# Replacements in a two-helix minibinder against peptide-methionine (R)-S-oxide reductase

The target was peptide-methionine (R)-S-oxide reductase from Plakobranchidae.

Target sequence: MGDMHSQEVNGLADTTQEARPGKITKTDAEWKQTLTPEQYSVCRRQGTERAFTGVLLDNKKKGVYICAACHTELFSSSAKFDSGSGWPSFYDVLKDKDVSKLPAVDIRQDISHGMRRTEVLCGKCGSHLGHVFNDGPNPTGLRYCINSVSLGFKEGGSSGGSTSGN

Starting binder sequence: QNELERRSRRAMEDIFDPFLNQLDRADGDDLEEEKRRLVEEFKEDMRRLEEYIERKRRELEAQQ

Predicted starting complex, target first:
């Protein structure tokens, strides 16, 4: 797509406040009980997974990547690519199942550690997933750089391949 | 070879820049221990990157 209007003109600094049905709210204690310490640290406390350690980094199976915390479907294996960055990378995101015009993730500005990056969060539960950059491949030019520990994987041919035919 | 260079450059930016910023902003009750921890994490990230690069180099040569 030569017109990047909707992606470059993302004048919304924070999409996490947009209404969507099915948002998941749990207390911090409830999240701690259901997540491993590493999952909790990354998903709920914005910790960083160490580069090249994720179990899904080299996963080549067909299927759907889901939020580790709430199991919302987030990325298709058909959008995964080897970026060499040390984290799972996707050039596109699935749509929200309840509001098909919305992506399954939210974004917001992240100025932590003195850097300006765009944080990616699960649209249903707000878990931290990673960041998105503009150095990705066609067709989107985007690279969603996602912590493997914030994802689960559902293997299967039912994922529906990407329709990025140009 | 150019693809491997692009991947290496991308990984360097994604590993090194956050490390430098974290190191510059480190504070707390035990600043020196926190800095040592950050350095060790960075060293391990770079070791794993070097292993990735070498594995990909061998894969490319095996495909000749």
């Amino acid at each position: 797509m030569g017109d990047m209007h909707s992606q470059e003109v993302n004048g919304l600094a924070d999409t996490t406040q947009e209404a969507r049905p099915g948002k998941i709210t749990k207390t911090d204690a409830e999240w701690k009980q259901t997540l491993t310490p590493e999952q909790y640290s990354v998903c709920r406390r914005q910790g960083t997974e160490r580069a090249f350690t994720g179990v899904l980094l080299d996963n080549k199976k067909k299927g759907v990547y889901i939020c580790a915390a709430c199991h919302t479907e987030l990325f298709s294996s058909s959008a995964k690519f080897d970026s060499g960055s040390g984290w799972p990378s996707f050039y596109d995101v699935l749509k929200d199942k309840d509001v098909s015009k919305l992506p399954a993730v939210d974004i917001r500005q992240d100025i932590s550690h003195g850097m300006r990056r765009t944080e990616v969060l699960c649209g249903k539960c707000g878990s931290h997933l990673g960041h998105v950059f503009n150095d990705g491949p066609n067709p989107t030019g985007l690279r969603y750089c996602i912590n493997s520990v914030s994802l689960g994987f559902k293997e299967g041919g039912s994922s529906g391949g990407s329709t990025s035919g140009n | 070879q150019n693809e491997l260079e692009r991947r290496s450059r991308r990984a360097m930016e994604d590993i090194f820049d956050p490390f430098l910023n974290q190191l510059d902003r480190a504070d707390g009750d035990d600043l020196e221990e926190e800095k040592r921890r950050l350095v060790e994490e960075f060293k391990e990230d770079m070791r794993r990157l070097e292993e990735y690069i070498e594995r990909k180099r061998r894969e490319l040569e095996a495909q000749q």

The structures and the outcomes below were all computed, by predicting each complex and scoring its interface; nothing was measured.

1. The first mutant carried P18N, in helix 1 of the binder. In the starting design P18 came only marginally near the target's M115 and R117. According to the prediction, P18N made the binder far better at holding the target, and it became the running best. N18 formed a hydrogen bond to R117, which the hydrocarbon side chain of proline could not do; that new polar contact probably contributed. Further along the helix, binder D24 gained contact with target H113 while R25 lost it.

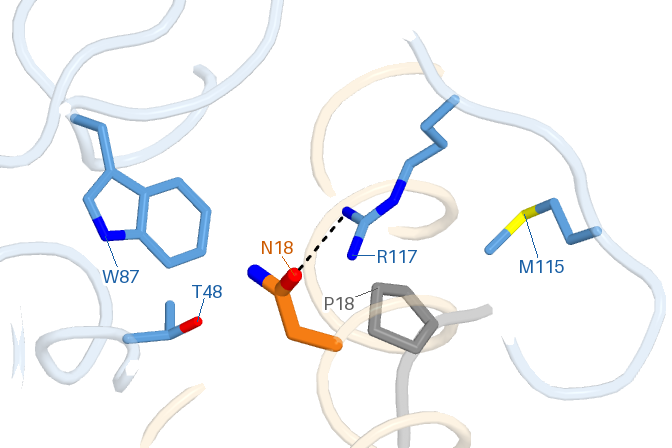
Close-up of P18N, with the old side chain in gray, the new one in orange and target residues T48, W87, M115 and R117 in blue. Each close-up shows one of several predicted models, with close polar atoms joined by dashes; the discussion ignores those that don't recur across predictions.

2. The next mutant tested D14S, also in helix 1. D14 formed a salt bridge with R143 of the target. Scoring D14S suggested poorer binding to the target, so the P18N design remained the running best. S14 rested against W87 instead, and elsewhere binder E44 came into contact with target R50. The likely reason is charge: serine is neutral and cannot pair with the positive R143 as aspartate did.

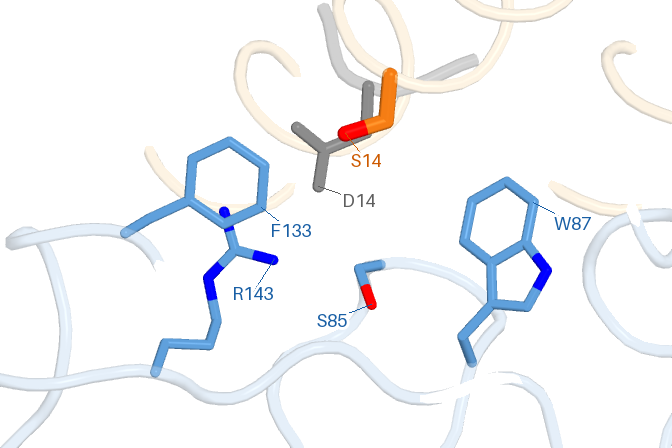
Close-up of D14S, with target residues S85, W87, F133 and R143.

3. A double mutant, R10Q/R48W, changed both helices. R10, in helix 1, formed a salt bridge with target D135 and lay against R143, a residue of like charge. R48, in helix 2, sat against F52 and T53. With R10Q/R48W in the binder, predicted affinity for the target fell sharply, and the running best was unchanged. Neither new side chain was placed with confidence at the interface. Glutamine could not replace the salt bridge to D135, but the result does not show how much of the loss belonged to either replacement.

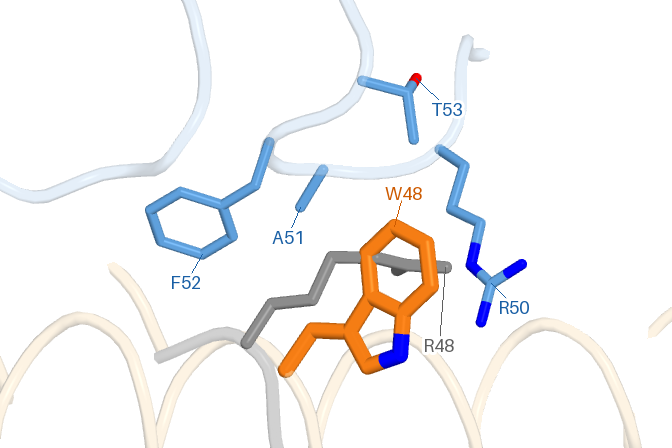
Close-up of R48W from the double mutant, with target residues R50, A51, F52 and T53.

4. D24N altered a residue toward the end of helix 1. D24 contacted target H113 and hydrogen-bonded both to its side chain and to its backbone. According to the prediction, D24N made the binder no better or worse at holding the target, and it was not carried forward. N24 still lay against H113, although the hydrogen bonds were no longer seen. The retained contact may have been enough here, which would suggest that the negative charge mattered little.

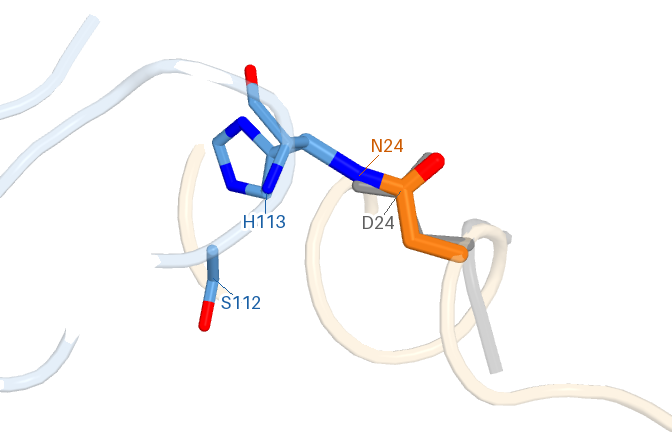
Close-up of D24N, with target residues S112 and H113.

5. R48Q returned to helix 2, this time as a single replacement. R48 again started in contact with F52 and T53 of the target. Scoring R48Q suggested much poorer binding to the target, and the running best stayed in place. Q48 had no reliably predicted position against the target. Glutamine is shorter than arginine and uncharged, so lost reach, lost charge or both could explain the fall.

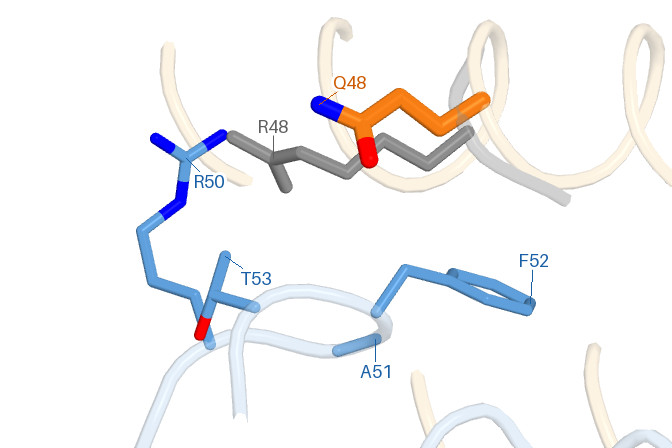
Close-up of R48Q, with target residues R50, A51, F52 and T53.

6. L49I exchanged one hydrophobic residue for another of the same size, next to R48 in helix 2. L49 made contact with the aromatic ring of target F52. When L49I was put into the binder, predicted affinity for the target dropped steeply, and the mutant was set aside. The model gave I49 no dependable contact. Because leucine and isoleucine match in size and polarity, the difference probably lay in shape: isoleucine branches closer to the backbone.

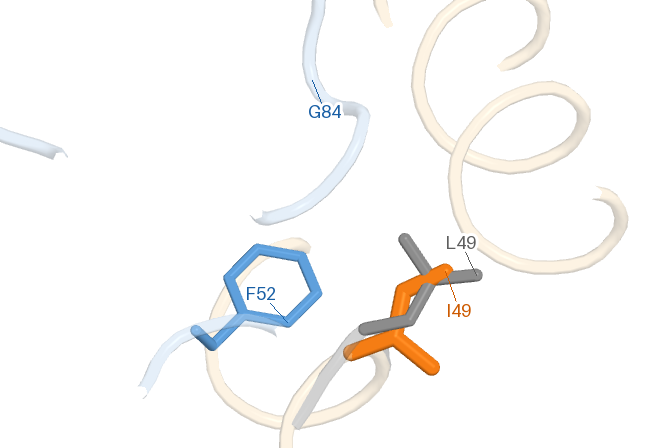
Close-up of L49I, with target residues F52 and G84.

7. R48Y placed an aromatic residue at position 48 of helix 2, where R48 touched F52 and T53 of the target. According to the prediction, R48Y made the binder far worse at holding the target, and the running best did not change. Y48 kept the contact with F52 but not the one with T53. Nearby, binder D45 lost its hydrogen bond to the backbone of A51, while N18 gained contact with W87. Like glutamine and tryptophan at this position, tyrosine lacks arginine's positive charge, which may be what the site missed, though no salt bridge from R48 was seen.

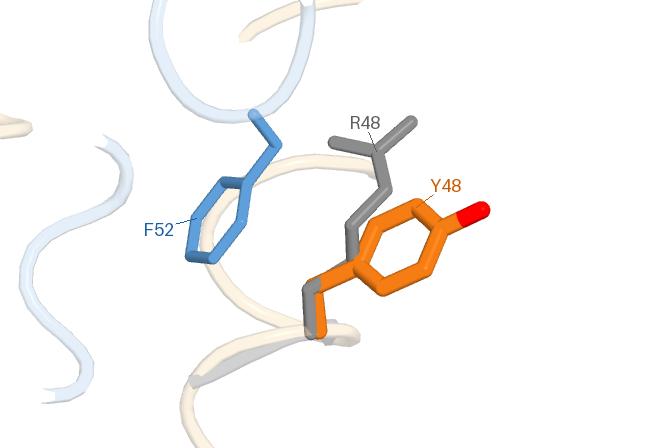
Close-up of R48Y, with the old binder laid onto the new pose and target residue F52 shown.

8. L49Y put a larger aromatic side chain at position 49 in helix 2. L49 contacted target F52. Scoring L49Y suggested poorer binding to the target, and the running best was kept. Y49 was left only at the edge of F52. In helix 1, R7 lost its contact with S83 while D14 gained one with W87. Tyrosine is much bulkier than leucine and may have fitted poorly beside F52.

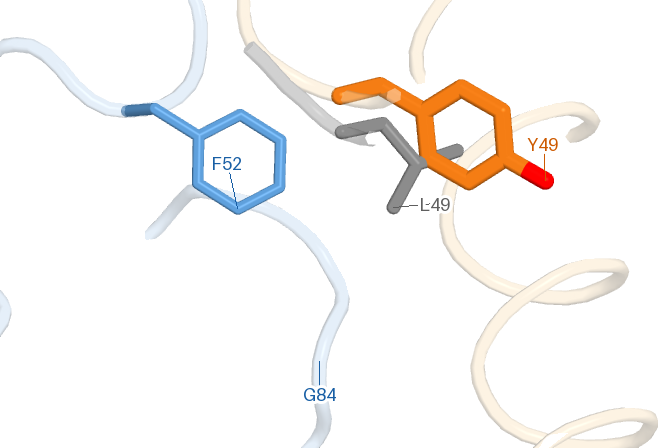
Close-up of L49Y, with target residues F52 and G84.

9. R7Q replaced a charged residue near the start of helix 1. R7 formed a salt bridge with D82 of the target and lay against S83. With R7Q in the binder, predicted affinity for the target rose, and R7Q joined P18N in the new running best. Q7 kept the contact with S83 but gave up the salt bridge. The contacts alone do not explain the gain; at most, they suggest that a neutral polar side chain suited S83 and that a charge at position 7 was dispensable.

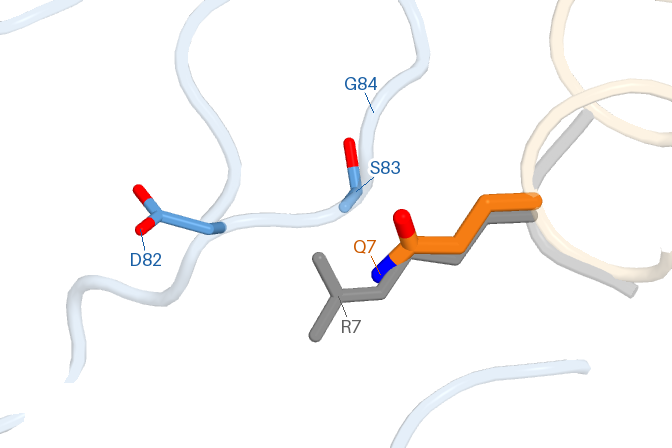
Close-up of R7Q, with target residues D82, S83 and G84.

10. F42W exchanged one aromatic residue for a larger one in helix 2. F42 was only marginally close to target R50. According to the prediction, F42W made the binder no better or worse at holding the target, so the running best carried on without it. W42 was just as peripheral to R50. With so little contact before or after, the extra aromatic surface probably had nothing on the target to work against.

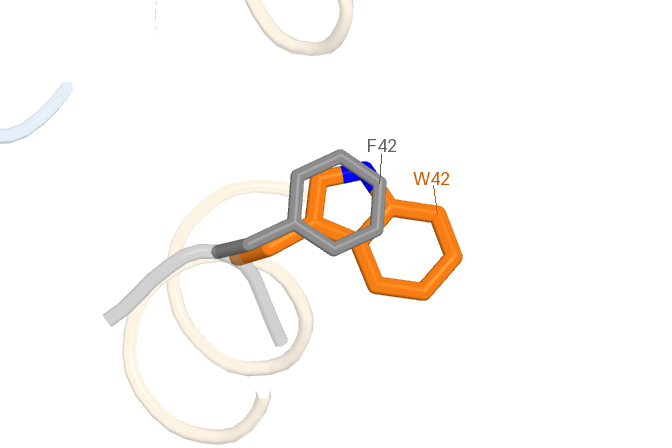
Close-up of F42W, with no target residue close enough to be drawn.

11. D45Y changed an acidic residue in helix 2. D45 formed a salt bridge with R50 of the target, hydrogen-bonded to the backbone of A51 and lay against both residues. Scoring D45Y suggested much poorer binding to the target, and the replacement was not kept. Y45 could not be placed confidently at the interface. Tyrosine is neutral as well as bulky, so losing the charge that paired with R50 is a likely cause.

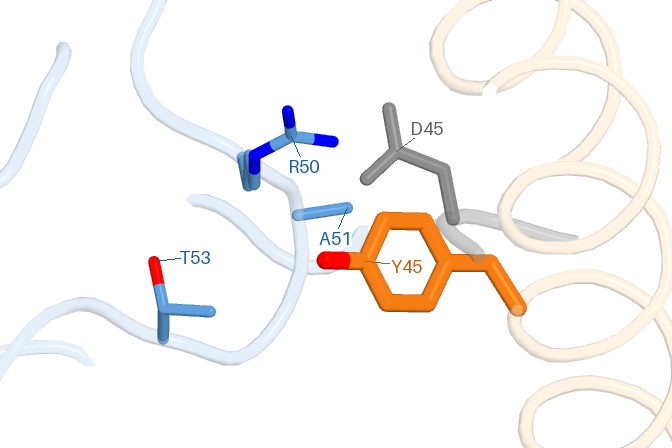
Close-up of D45Y, with target residues R50, A51 and T53.

12. The double mutant R10Y/Y52N changed one residue in each helix. R10, in helix 1, had a salt bridge and a backbone hydrogen bond to target D135, but also sat close to the like-charged R143. Y52, in helix 2, contacted F52 and G84. With R10Y/Y52N in the binder, predicted affinity for the target rose, and both replacements entered the running best. Y10 kept the hydrogen bond to the backbone of D135, still touched D135 and R143, and added S83. N52 held on to F52 alone. Q7 gained a hydrogen bond to the backbone of D82 and contact with G84, whereas N18 lost T48 and L20 lost a backbone hydrogen bond to H113. Removing the like charge beside R143 may have helped, but the pair was never separated, so neither replacement can claim the gain.

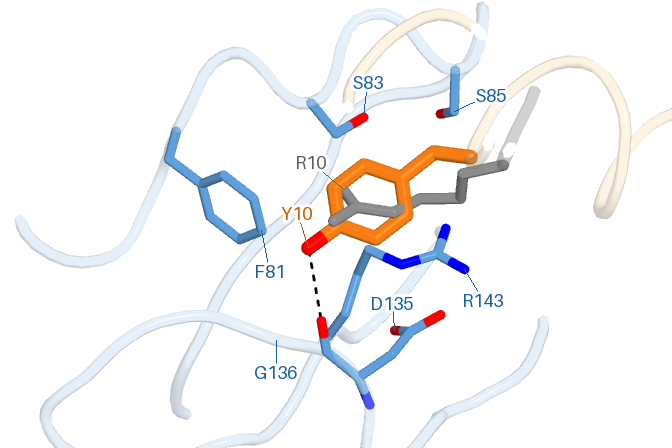
Close-up of R10Y from the double mutant, with target residues F81, S83, S85, D135, G136 and R143.

13. E3P introduced proline near the start of helix 1. E3 came only marginally near D82 of the target. According to the prediction, E3P made the binder far worse at holding the target, and the running best was retained. P3 had no steady contact, and the whole binder shifted on the target. Q7 exchanged its hydrogen bond to the backbone of D82 for one to the backbone of D135 and lost G84, and Y10 lost S83. D17 gained a hydrogen bond to H113 and a salt bridge with R117, yet these did not compensate. Proline fits poorly within most helices, so a disturbed helix 1 is a plausible cause.

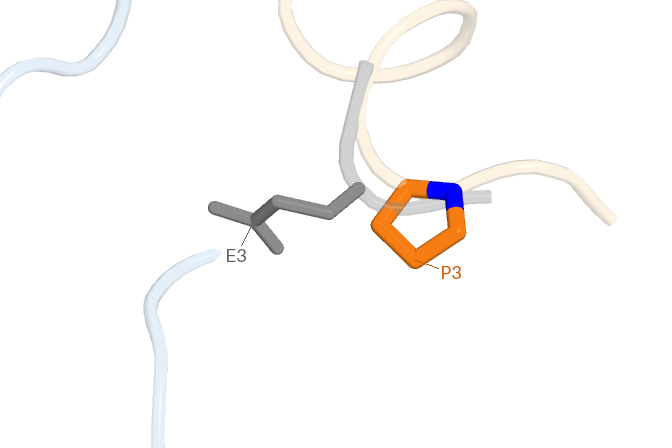
Close-up of E3P, with the old binder laid onto the new pose and no target residue close enough to be drawn.

14. A11N enlarged a small residue in helix 1. A11 lay against target S85. Scoring A11N suggested much poorer binding to the target, and alanine was kept. N11 retained S85 and even gained a hydrogen bond to R143, but the pose shifted. Q7 lost its contacts with D82 and G84, and Y10 moved from S83 to F133. E13 now touched M115, and D14 formed a salt bridge with R117. The larger side chain probably needed room that alanine had not.

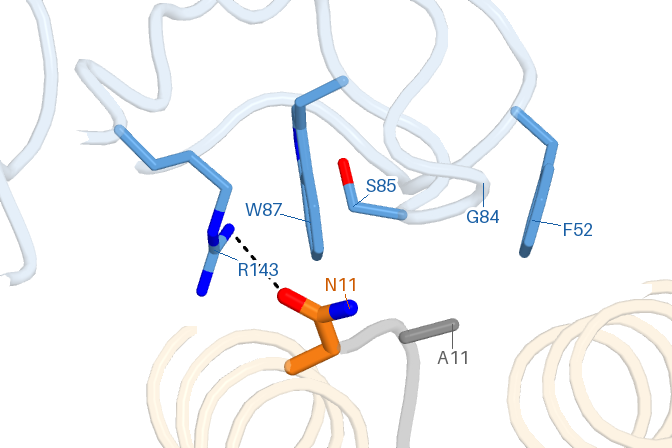
Close-up of A11N, with target residues F52, G84, S85, W87 and R143.

15. D14Q tested a longer, neutral side chain in helix 1. D14 contacted W87 and formed a salt bridge with R143 of the target. With D14Q in the binder, predicted affinity for the target fell a long way, and the running best stood. Q14 kept W87 and added F133, but the salt bridge was gone and the pose shifted. Q7 moved from D82, S83 and G84 to D135, and Y10 gained F133. As with serine at this position, the missing negative charge opposite R143 is the likeliest reason.

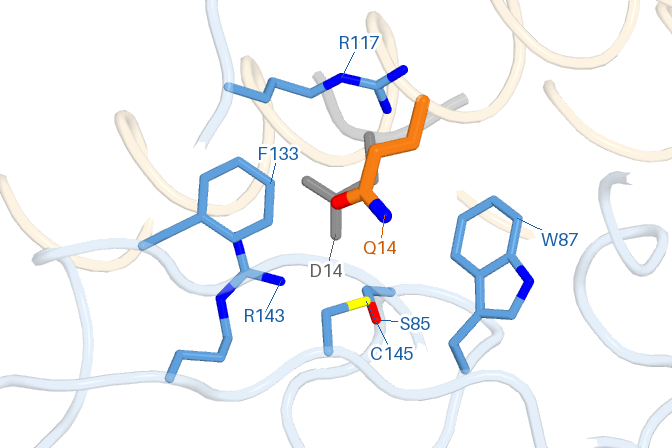
Close-up of D14Q, with target residues S85, W87, R117, F133, R143 and C145.

16. K56R swapped one positively charged residue for another toward the end of helix 2. K56 formed a salt bridge with target D82. According to the prediction, K56R made the binder far worse at holding the target, and lysine stayed. R56 came only marginally near D82 and G84, without the salt bridge. N18 regained T48 and L20 its backbone hydrogen bond to H113, while E13 no longer sat near the like-charged D135. Since the charge was the same, arginine's larger, differently shaped end group may have fitted less well.

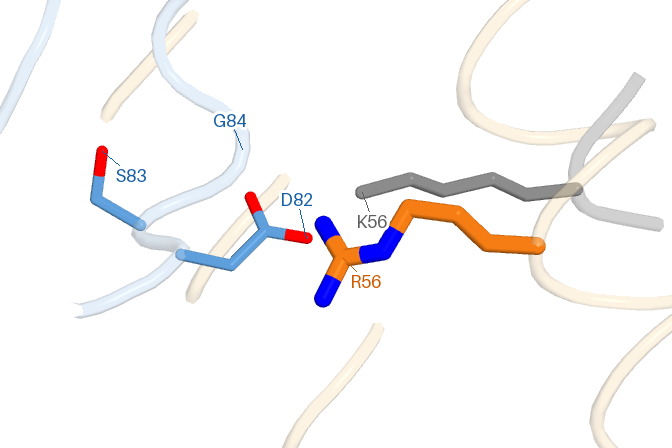
Close-up of K56R, with target residues D82, S83 and G84.

17. D14S was tried again, now in the changed surroundings of the newer running best. D14 still touched W87 and held its salt bridge with R143 of the target. Scoring D14S suggested much poorer binding to the target, and aspartate was retained. S14 kept the contact with W87 but had no partner in R143. This fits the earlier mutants at position 14: contact with the aromatic ring did not make up for the lost charge pair.

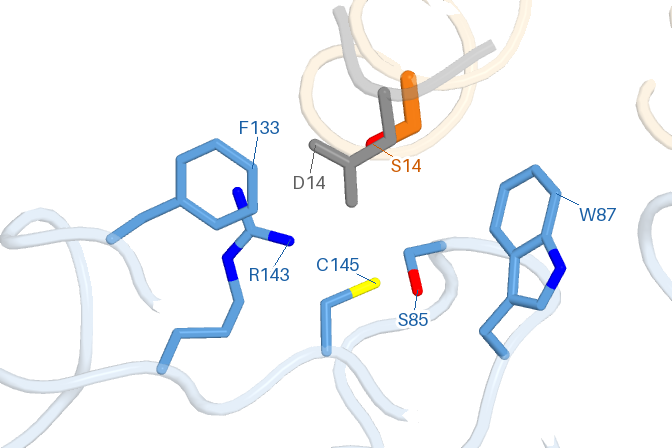
Close-up of D14S in the later design, with target residues S85, W87, F133, R143 and C145.

18. L49A shortened the hydrophobic side chain at position 49 in helix 2, where L49 lay against target F52. With L49A in the binder, predicted affinity for the target rose, and the mutant became the running best. A49 still touched F52. Beside it, R48 gained a hydrogen bond to the backbone of A51 but lost T53, while D45 lost its own hydrogen bond to that backbone. A smaller side chain may have eased the fit at F52, although size alone does not explain why isoleucine did so badly.

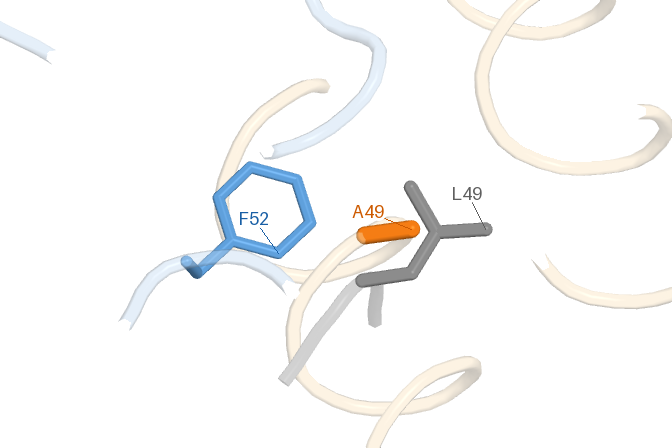
Close-up of L49A, with target residue F52.

19. D24A removed the polar group from position 24 in helix 1, where D24 contacted target H113. According to the prediction, D24A made the binder no better or worse at holding the target, and the running best was left as it was. A24 remained against H113, and nearby N21 gained contact with M115 and R25 with H113. Together with D24N, this suggests that position 24 needed neither charge nor a polar side chain.

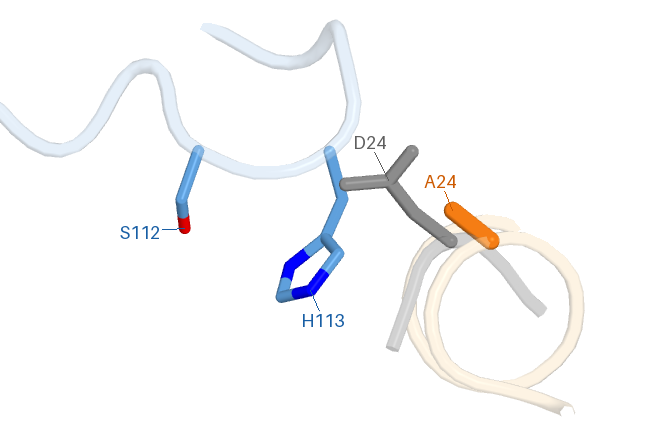
Close-up of D24A, with target residues S112 and H113.

The best design overall was therefore the L49A mutant, which combined R7Q, R10Y, P18N, L49A and Y52N. It was predicted to bind far better than the starting design, with a confidently modelled interface.

Final binder sequence: QNELERQSRYAMEDIFDNFLNQLDRADGDDLEEEKRRLVEEFKEDMRRAEENIERKRRELEAQQ

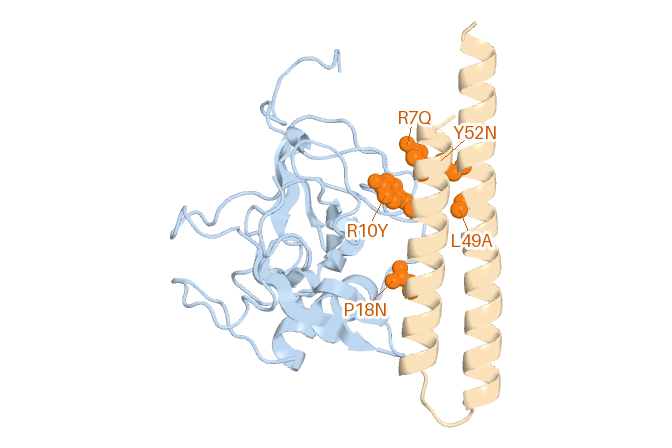
The whole final complex, with the target in pale blue, the binder in pale orange and the side chains that differ from the start as orange spheres.

**What this target wants from a binder**

The predictions favor charge pairs at a few fixed places. Position 14 in helix 1 needs a negative side chain opposite target R143; serine and glutamine both lost ground there. Position 45 in helix 2 likewise favors aspartate near R50 and A51, judged against tyrosine alone. Position 56 favors lysine facing D82, and arginine was not an equivalent substitute.

Position 48 favors arginine beside A51 and F52: glutamine and tyrosine each did much worse, as did tryptophan, though only alongside R10Q. Next to it, position 49 favors a small hydrophobic residue against F52. Alanine did better than leucine, while isoleucine and tyrosine did worse.

In helix 1, position 11 favors a side chain as small as alanine near S85. Position 18 favors asparagine, which can hydrogen-bond to R117, over proline. Position 7 favors neutral glutamine over arginine near D82, S83 and G84. Tyrosine at position 10, near S83, D135 and R143, and asparagine at position 52, near F52, were favored only as a pair, so their separate value remains open.

Positions 24 and 42 tolerated the changes tried and seem less useful places to look for gains. The predictions advise against proline near the start of helix 1, added bulk at position 11 and the loss of the charges that pair with R143 and R50. New contacts were no guarantee either: several mutants gained some and were still predicted to bind less well.